# Fitting a minibinder to a dephospho-CoA kinase

The surface this binder covers is a largely hydrophobic patch, where β-strands lie beside two helices and loops supply a polar rim. It belongs to the GTP-dependent dephospho-CoA kinase of Candidatus Sysuiplasma superficiale. Nothing here is measured: structures and binding effects alike are computational predictions.

Target sequence: MANSHSESDEFDLREDLILPESLRRELSKQYRPLVTVEEIRALCDENEVVAVGDMVCYSLISSGFLPRIAVFDFHTRRSEVDRDWISVLLSVPGAQLTVENPQGVLSVALWNALRRAWEFPGRTKIVVRGEEDLAGLASIYLMKGACVVYGLPGLGMTAIRSDENSRKIALSILSGMVPVSSVR

Starting binder, a helical protein of 71 residues: SVLELIEKSPQFELSVAFFAAIFSRLLQSGDEKSRKAARKFLKKLAELFKKKIPDAESDPLVQFIENTLKQ

Predicted complex (target, then binder):
């Protein structure tokens, strides 16, 4: 019995090809490290999303995308726009935690707030007095399966899934950090 | 190593962006030893991205990292 045609069709180049400019632009988008709100909607359920940073939280929430956890500190902006962002962010229903996190630090308070927020079945807003910069790193480790969204200043948003690989990366970085208490 | 884990990541481009963002913030807020380590990491991260991504020299992420390193 002759076996039927398989998927062994070979492409052969018979003339020079040129990449049209429109397709070139589309292919360049495949290598972008940035995500839009619509791409986040396609990749992640709301209840999996941890949004870190004022700009990220505002972008998602103002579009009607309500992340499971929103972490912000209100230090990114300083104008009438800042007042609008504050109003939008604080109007979202859910639990609210306020924690201290000094610049350049990952405090135990922030760590525990993130862990508790992930364990909580509802939505949580974490208002950081200080800086929330390391919340994304902590979230990748603490929140297996989360879609962690973070901002690149002046550039846009990026997102990473907390999976086996990214959790190992986060742990390796965390393990290299120096305890603040080492100064006694 | 962290760079080896990033290189093998199924989320390679997003991982580069995410950890570039983290380390550029650490560059601004750490002590001198930590800032030197962050500079070294960011340089290697940009090199890794350029190795794997065609035409990466003009990519906004590479520009972000390189501009950060000039400060």
């Amino acid at each position: 019995m002759a076996n039927s045609h398989s998927e062994s069709d070979e492409f052969d180049l018979r003339e020079d090809l040129i990449l049209p400019e429109s397709l070139r632009r589309e292919l360049s988008k495949q290598y972008r490290p940035l995500v839009t709100v619509e791409e986040i909607r396609a990749l992640c359920d709301e209840n999996e999303v941890v949004a870190v940073g004022d700009m990220v939280c505002y972008s998602l929430i103002s579009s009607g995308f309500l992340p499971r956890i929103a972490v912000f500190d209100f230090h990114t902006r300083r104008s009438e726009v800042d007042r609008d962002w504050i109003s939008v962010l604080l109007s979202v229903p859910g639990a609210q935690l306020t924690v201290e996190n000094p610049q350049g630090v990952l405090s135990v308070a922030l760590w525990n707030a993130l862990r508790r927020a992930w364990e909580f079945p509802g939505r949580t807003k974490i208002v950081v007095r200080g800086e929330e910069d390391l919340a994304g790193l902590a979230s990748i480790y603490l929140m297996k399966g989360a879609c962690v969204v973070y901002g690149l200043p002046g550039l846009g948003m990026t997102a990473i899934r907390s999976d086996e690989n990214s959790r190992k990366i986060a742990l390796s970085i965390l393990s290299g950090m120096v305890p603040v208490s080492s100064v006694r | 190593s962290v760079l080896e884990l990033i290189e093998k990541s199924p989320q390679f481009e997003l991982s580069v962006a995410f950890f570039a963002a983290i380390f550029s913030r650490l560059l601004q807020s750490g002590d001198e030893k930590s800032r030197k380590a962050a500079r070294k990491f960011l340089k290697k991260l940009a090199e890794l991205f350029k190795k794997k991504i065609p035409d990466a020299e003009s990519d906004p992420l590479v520009q972000f990292i390189e501009n950060t390193l000039k400060q």

Each mutant is built on the best design so far and compared with it. Edited residues are always the binder's, and the partners they touch are the target's.

## 1. L5V and F19S

Leu5, in the first helix, lies against Lys168 and Ile169 and hydrogen-bonds to Asn165 through its backbone. Phe19, in the second, covers Ile140, Ile169 and Ile173. Versus the starting design, this mutant is predicted to bind worse. It has no reliable placement on the target. Both edits remove hydrophobic bulk, so either could be responsible.

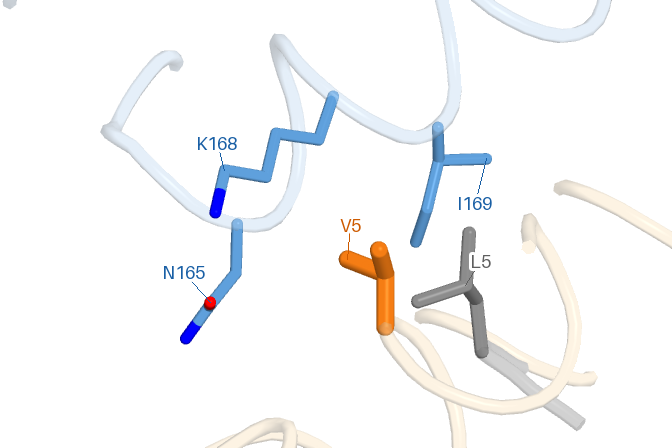
L5V near Asn165, Lys168 and Ile169, with the old side chain gray, the new one orange and target residues blue. Throughout, dashed lines are the polar contacts of just the one model drawn; the description keeps to bonds found in a majority of the models.

## 2. S29G and P54I

Both sit in loops: Ser29 touches Gln103, while Pro54 has no lasting partner. The computed verdict on the pair is detrimental, and the binding position becomes uncertain. Adding a glycine and removing a proline may loosen the binder's loops.

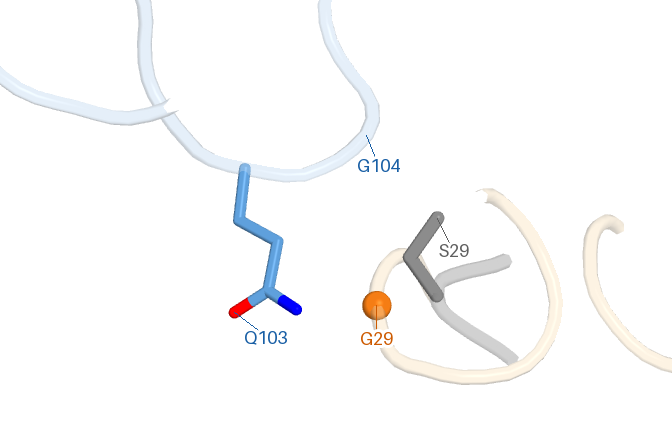
S29G beside Gln103 and Gly104.

## 3. A17T

Ala17, in the second helix, rests on Pro33 and Thr158. After A17T, the modelled interaction is about as strong as before. Threonine also reaches Leu152, but the binder's Gln11 stops packing against Arg161 and its Leu61 leaves Pro33. Gain and losses may cancel, and alanine stays.

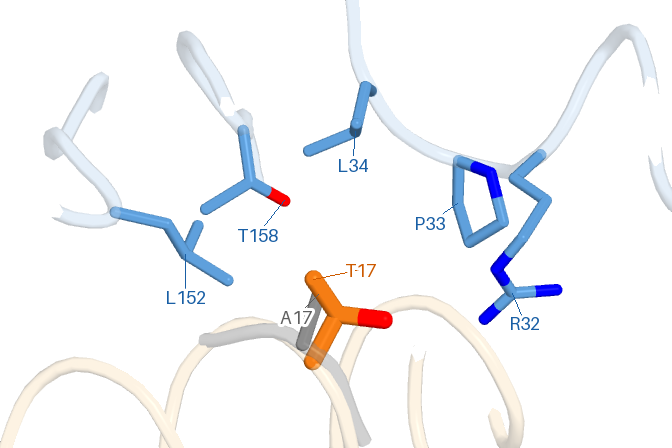
A17T among Pro33, Leu152 and Thr158.

## 4. I6L

Ile6, in the first helix, leans on Ile169. The predicted call on I6L is no real difference. Leucine, similarly sized and greasy, keeps that contact, although the binder's Val2 slips off Ile173. The edit is not kept.

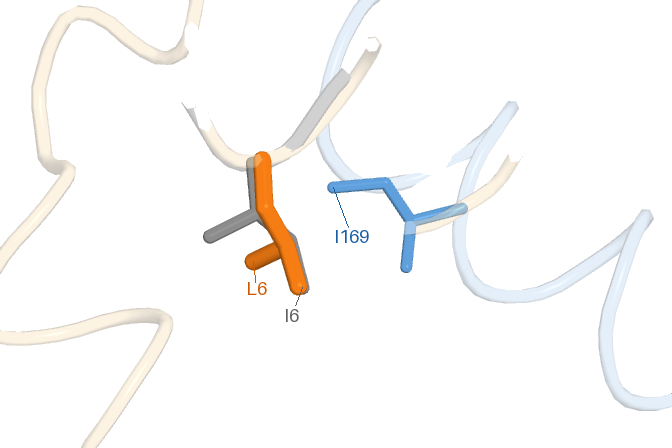
I6L next to Ile169.

## 5. F23L

Phe23, in the second helix, touches Ile173. With F23L in place, the target is predicted to be engaged about as well as before. Leucine finds no regular partner, suggesting that the ring's contact contributes little. Phe23 remains.

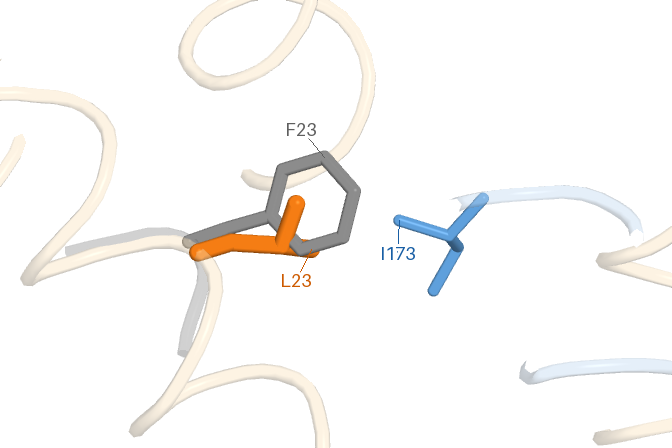
F23L next to Ile173.

## 6. V2W and I6N

Val2 sits against Ser172 and Ile173, and Ile6 against Ile169. Versus the best design so far, the mutant is expected to bind worse, and it cannot be placed with confidence. Tryptophan may crowd the target helix, or polar asparagine may suit Ile169 poorly.

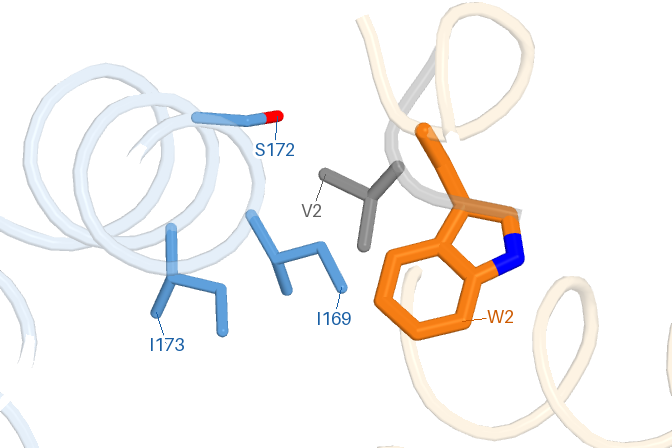
V2W near Ile169, Ser172 and Ile173.

## 7. Q11M

From the loop between the first two helices, Gln11 lies along Arg161 and hydrogen-bonds to its backbone and to Asp163. The computed verdict on Q11M is detrimental. No dependable bound arrangement emerges, plausibly because methionine cannot reproduce the amide's hydrogen bonds.

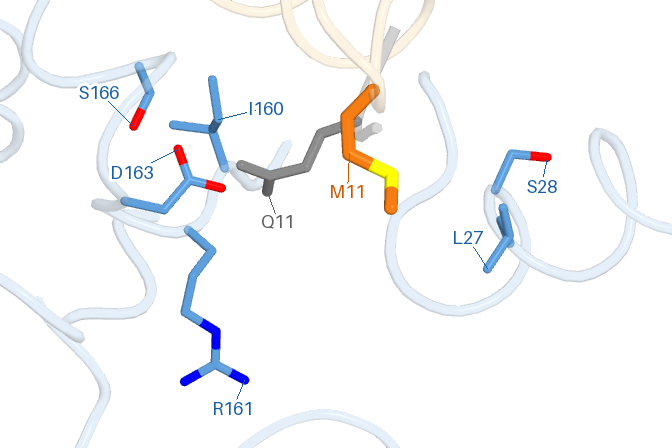
Q11M near Arg161 and Asp163.

## 8. Q11R and R25K

Gln11 bonds to Arg161 and Asp163, while Arg25, in the second helix, forms salt bridges with Glu131 and Asp133. Due to these edits, the modelled interaction is undermined, leaving the binder's position unclear. Losing glutamine is the likelier cause given mutant 7, though R25K is not tested alone.

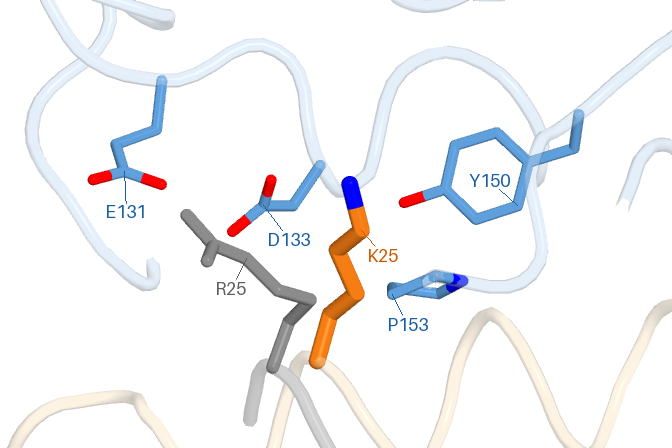
R25K near Glu131, Asp133, Tyr150 and Pro153.

## 9. V2P and L14S

Val2 contacts Ser172 and Ile173, and Leu14, early in the second helix, contacts Pro33. The predicted call is far better, and this becomes the best design so far.

Pro2 keeps both partners, while Ser14 hydrogen-bonds to the backbone of Ala159. The binder's Leu5 loses its bond to Asn165. A small hydroxyl may suit the strand's exposed backbone, and proline often fits the start of a helix, but the two effects cannot be separated.

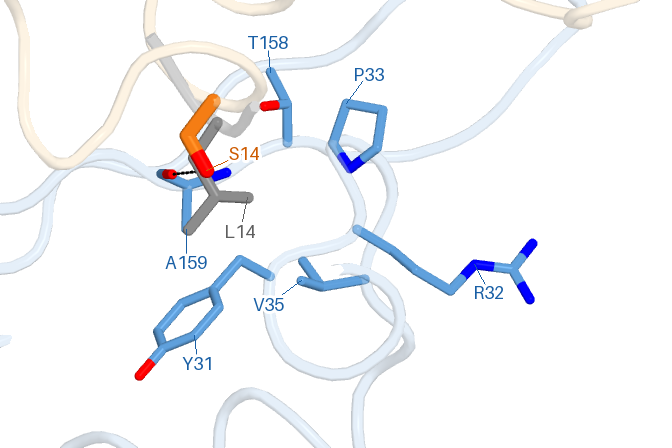
L14S near Pro33, Thr158 and Ala159.

## 10. E13W

Glu13, in the second helix, lies against Pro33. With E13W in place, the target is predicted to be engaged better, and the edit is carried forward.

Tryptophan spans Tyr31 and Pro33. The binder's Asp59 also gains a hydrogen bond to Tyr31, and its Ser14 now touches Ile160. The broad indole probably covers these two target rings better than a charged side chain can.

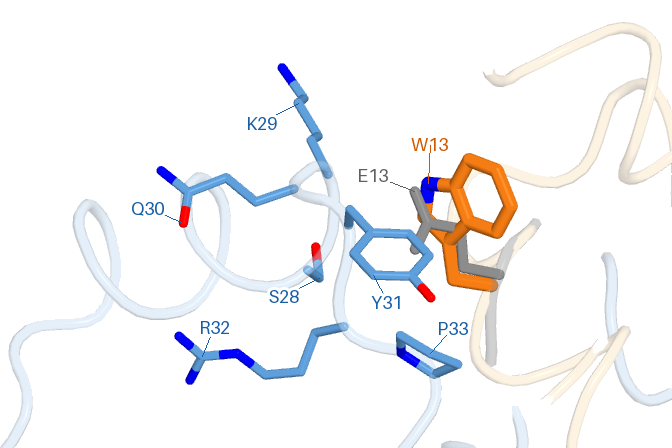
E13W beside Tyr31, Arg32 and Pro33.

## 11. S9D

Ser9, in the loop after the first helix, now hydrogen-bonds to Asn165. Versus the best design so far, S9D is expected to bind worse. Aspartate loses that bond and meets Ile169 instead, probably a poor neighbor for a negative charge.

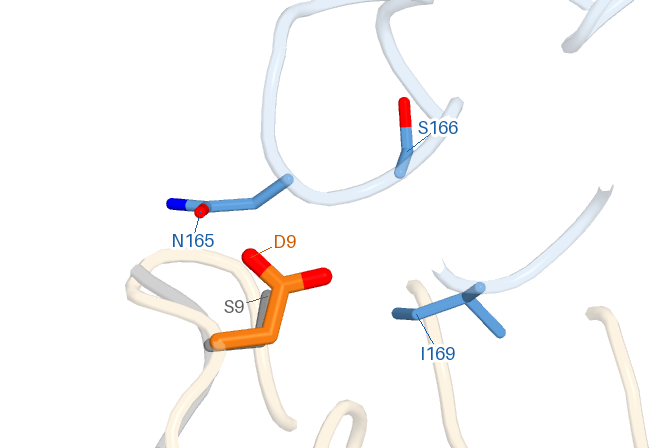
S9D near Asn165, Ser166 and Ile169.

## 12. S29R

Ser29 touches Gln103 and bonds to it through its own backbone. The computed verdict on S29R is inconsequential. Arginine keeps those contacts and adds salt bridges to Glu131 and Asp133, but nears the target's positive Arg77, while the binder's Ser14 leaves Ile160. Salt bridges at the rim may gain little in competition with water. Serine stays.

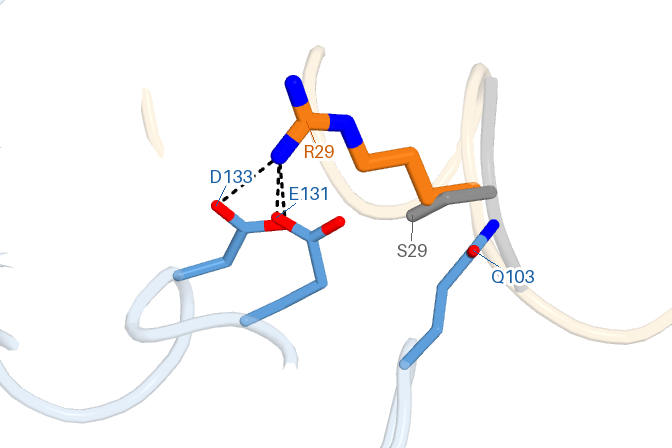
S29R with Gln103, Glu131 and Asp133.

## 13. Q28E

Gln28, at the end of the second helix, only grazes Gln103. After Q28E, the modelled interaction is essentially undisturbed. Glutamate remains just as peripheral, which may be why its charge matters little. The edit is dropped.

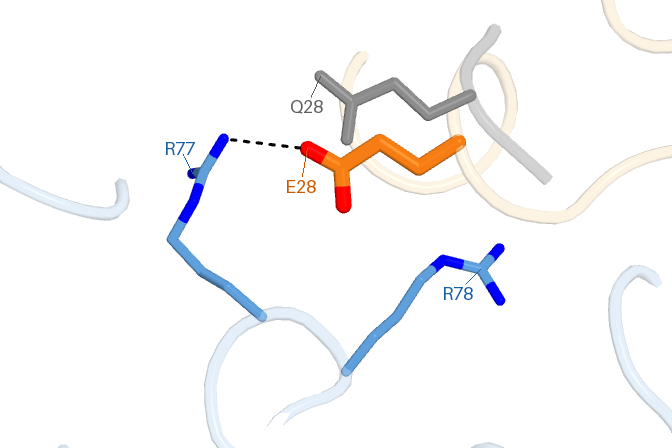
Q28E with Arg77 and Arg78.

## 14. I6M and W13V

Ile6 rests on Ile169, and Trp13 on Tyr31 and Pro33. The predicted call is far worse.

Methionine keeps Ile169, and valine touches Tyr31, Arg32 and Pro33. Elsewhere, the binder's Leu5 regains its bond to Asn165 and its Phe18 reaches Val149. However, its Pro10 leaves Asn165, its Ser14 leaves Ile160 and its Arg25 loses the bridge to Glu131. Mutant 10 suggests that losing the large ring is costly, though methionine may contribute.

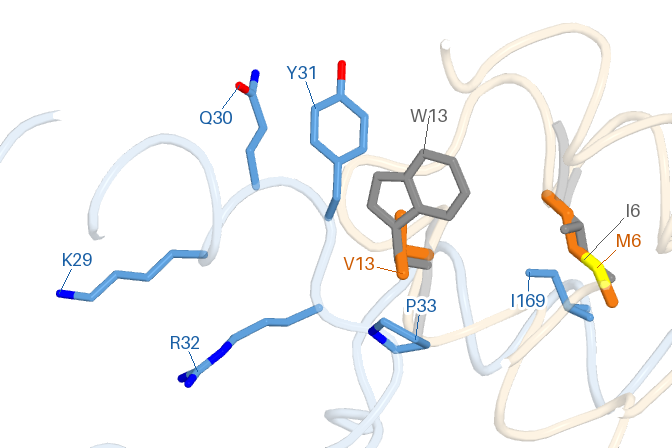
W13V and I6M with Tyr31, Arg32, Pro33 and Ile169.

## 15. A21G and R25K

Ala21, midway along the second helix, sits on Tyr150 and Leu152, while Arg25 pairs with Glu131 and Asp133. With both edits in place, the target is predicted to be engaged better, so both are carried forward.

Gly21 just brushes Tyr150, Gly151 and Leu152. Lys25 gives up the salt bridges and lies against Asp133, Tyr150 and Pro153, and the binder's Ser14 leaves Ile160. Smaller side chains may let the helix settle more comfortably, but neither edit can be credited alone.

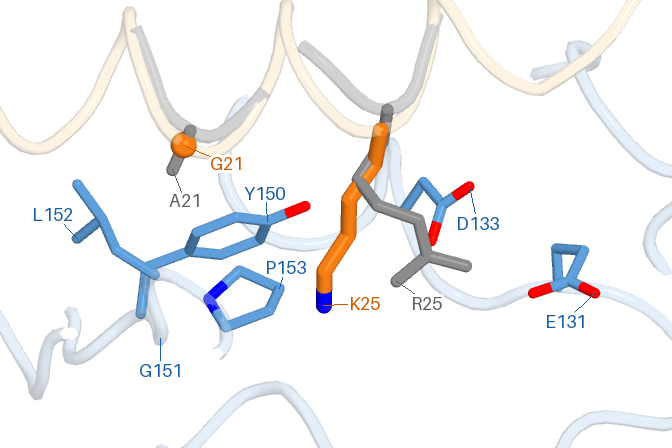
A21G and R25K near Asp133, Tyr150, Leu152 and Pro153.

## 16. S29R and S58K

Ser29 touches Gln103, while Ser58, in a loop, has no consistent partner. Versus the best design so far, the mutant is predicted to bind about equally well. Arg29 again bonds to Gln103 and bridges to Glu131 and Asp133, and Lys58 finds no lasting contact. Extra charge pairs again seem to add little, and neither edit is kept.

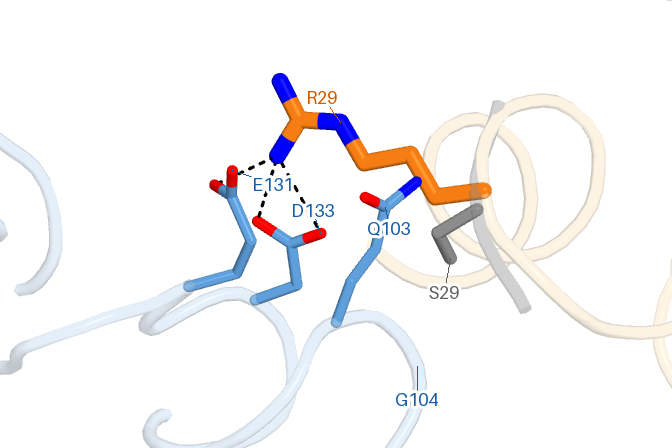
S29R near Gln103, Glu131 and Asp133.

## 17. S9D

Ser9 still hydrogen-bonds to Asn165 in the updated binder. The computed verdict on S9D is detrimental. As in mutant 11, aspartate trades that bond for contact with Ile169, which suggests the same mismatch of charge and hydrophobic surface.

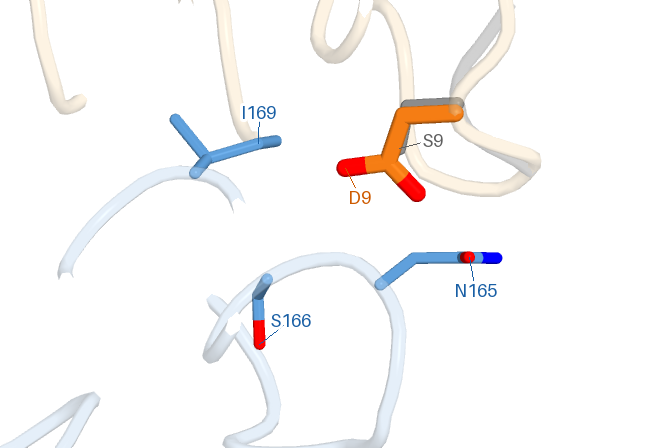
S9D beside Asn165 and Ile169.

## The final design

Mutant 15 is the overall best, carrying V2P, E13W, L14S, A21G and R25K. Its modelled interface is confident, and it is predicted to bind far better than the starting design.

Final sequence: SPLELIEKSPQFWSSVAFFAGIFSKLLQSGDEKSRKAARKFLKKLAELFKKKIPDAESDPLVQFIENTLKQ

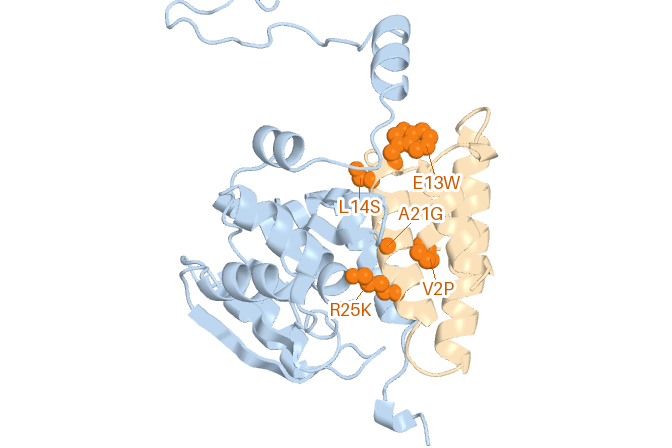
The final complex, with the target pale blue, the binder pale orange and side chains that differ from the start as orange spheres.

## What this target wants

The predictions favor a hydrophobic center. The binder's Phe18 covers Ile140 and the strands around Tyr150 and Ile160, although it is never edited. Its Leu5, Ile6 and Phe19 gather around the target's Ile169, and its Ile22, Leu26 and Phe64 extend the nonpolar cover. A large aromatic at binder position 13 suits the target's Tyr31 and Pro33.

Around that center, they favor neutral hydrogen-bonding side chains on the binder: Ser9 for Asn165, and Gln11 for Arg161 and Asp163. Ser14, which bonds to the backbone of Ala159, is supported only together with Pro2, as Gly21 is only with Lys25.

They disfavor aspartate at position 9 and replacing Gln11. Paired edits also caution against shrinking Trp13 or stripping hydrophobic bulk from around the target's Ile169. Added charges at binder positions 28 and 29 bring no predicted gain, even when they form salt bridges.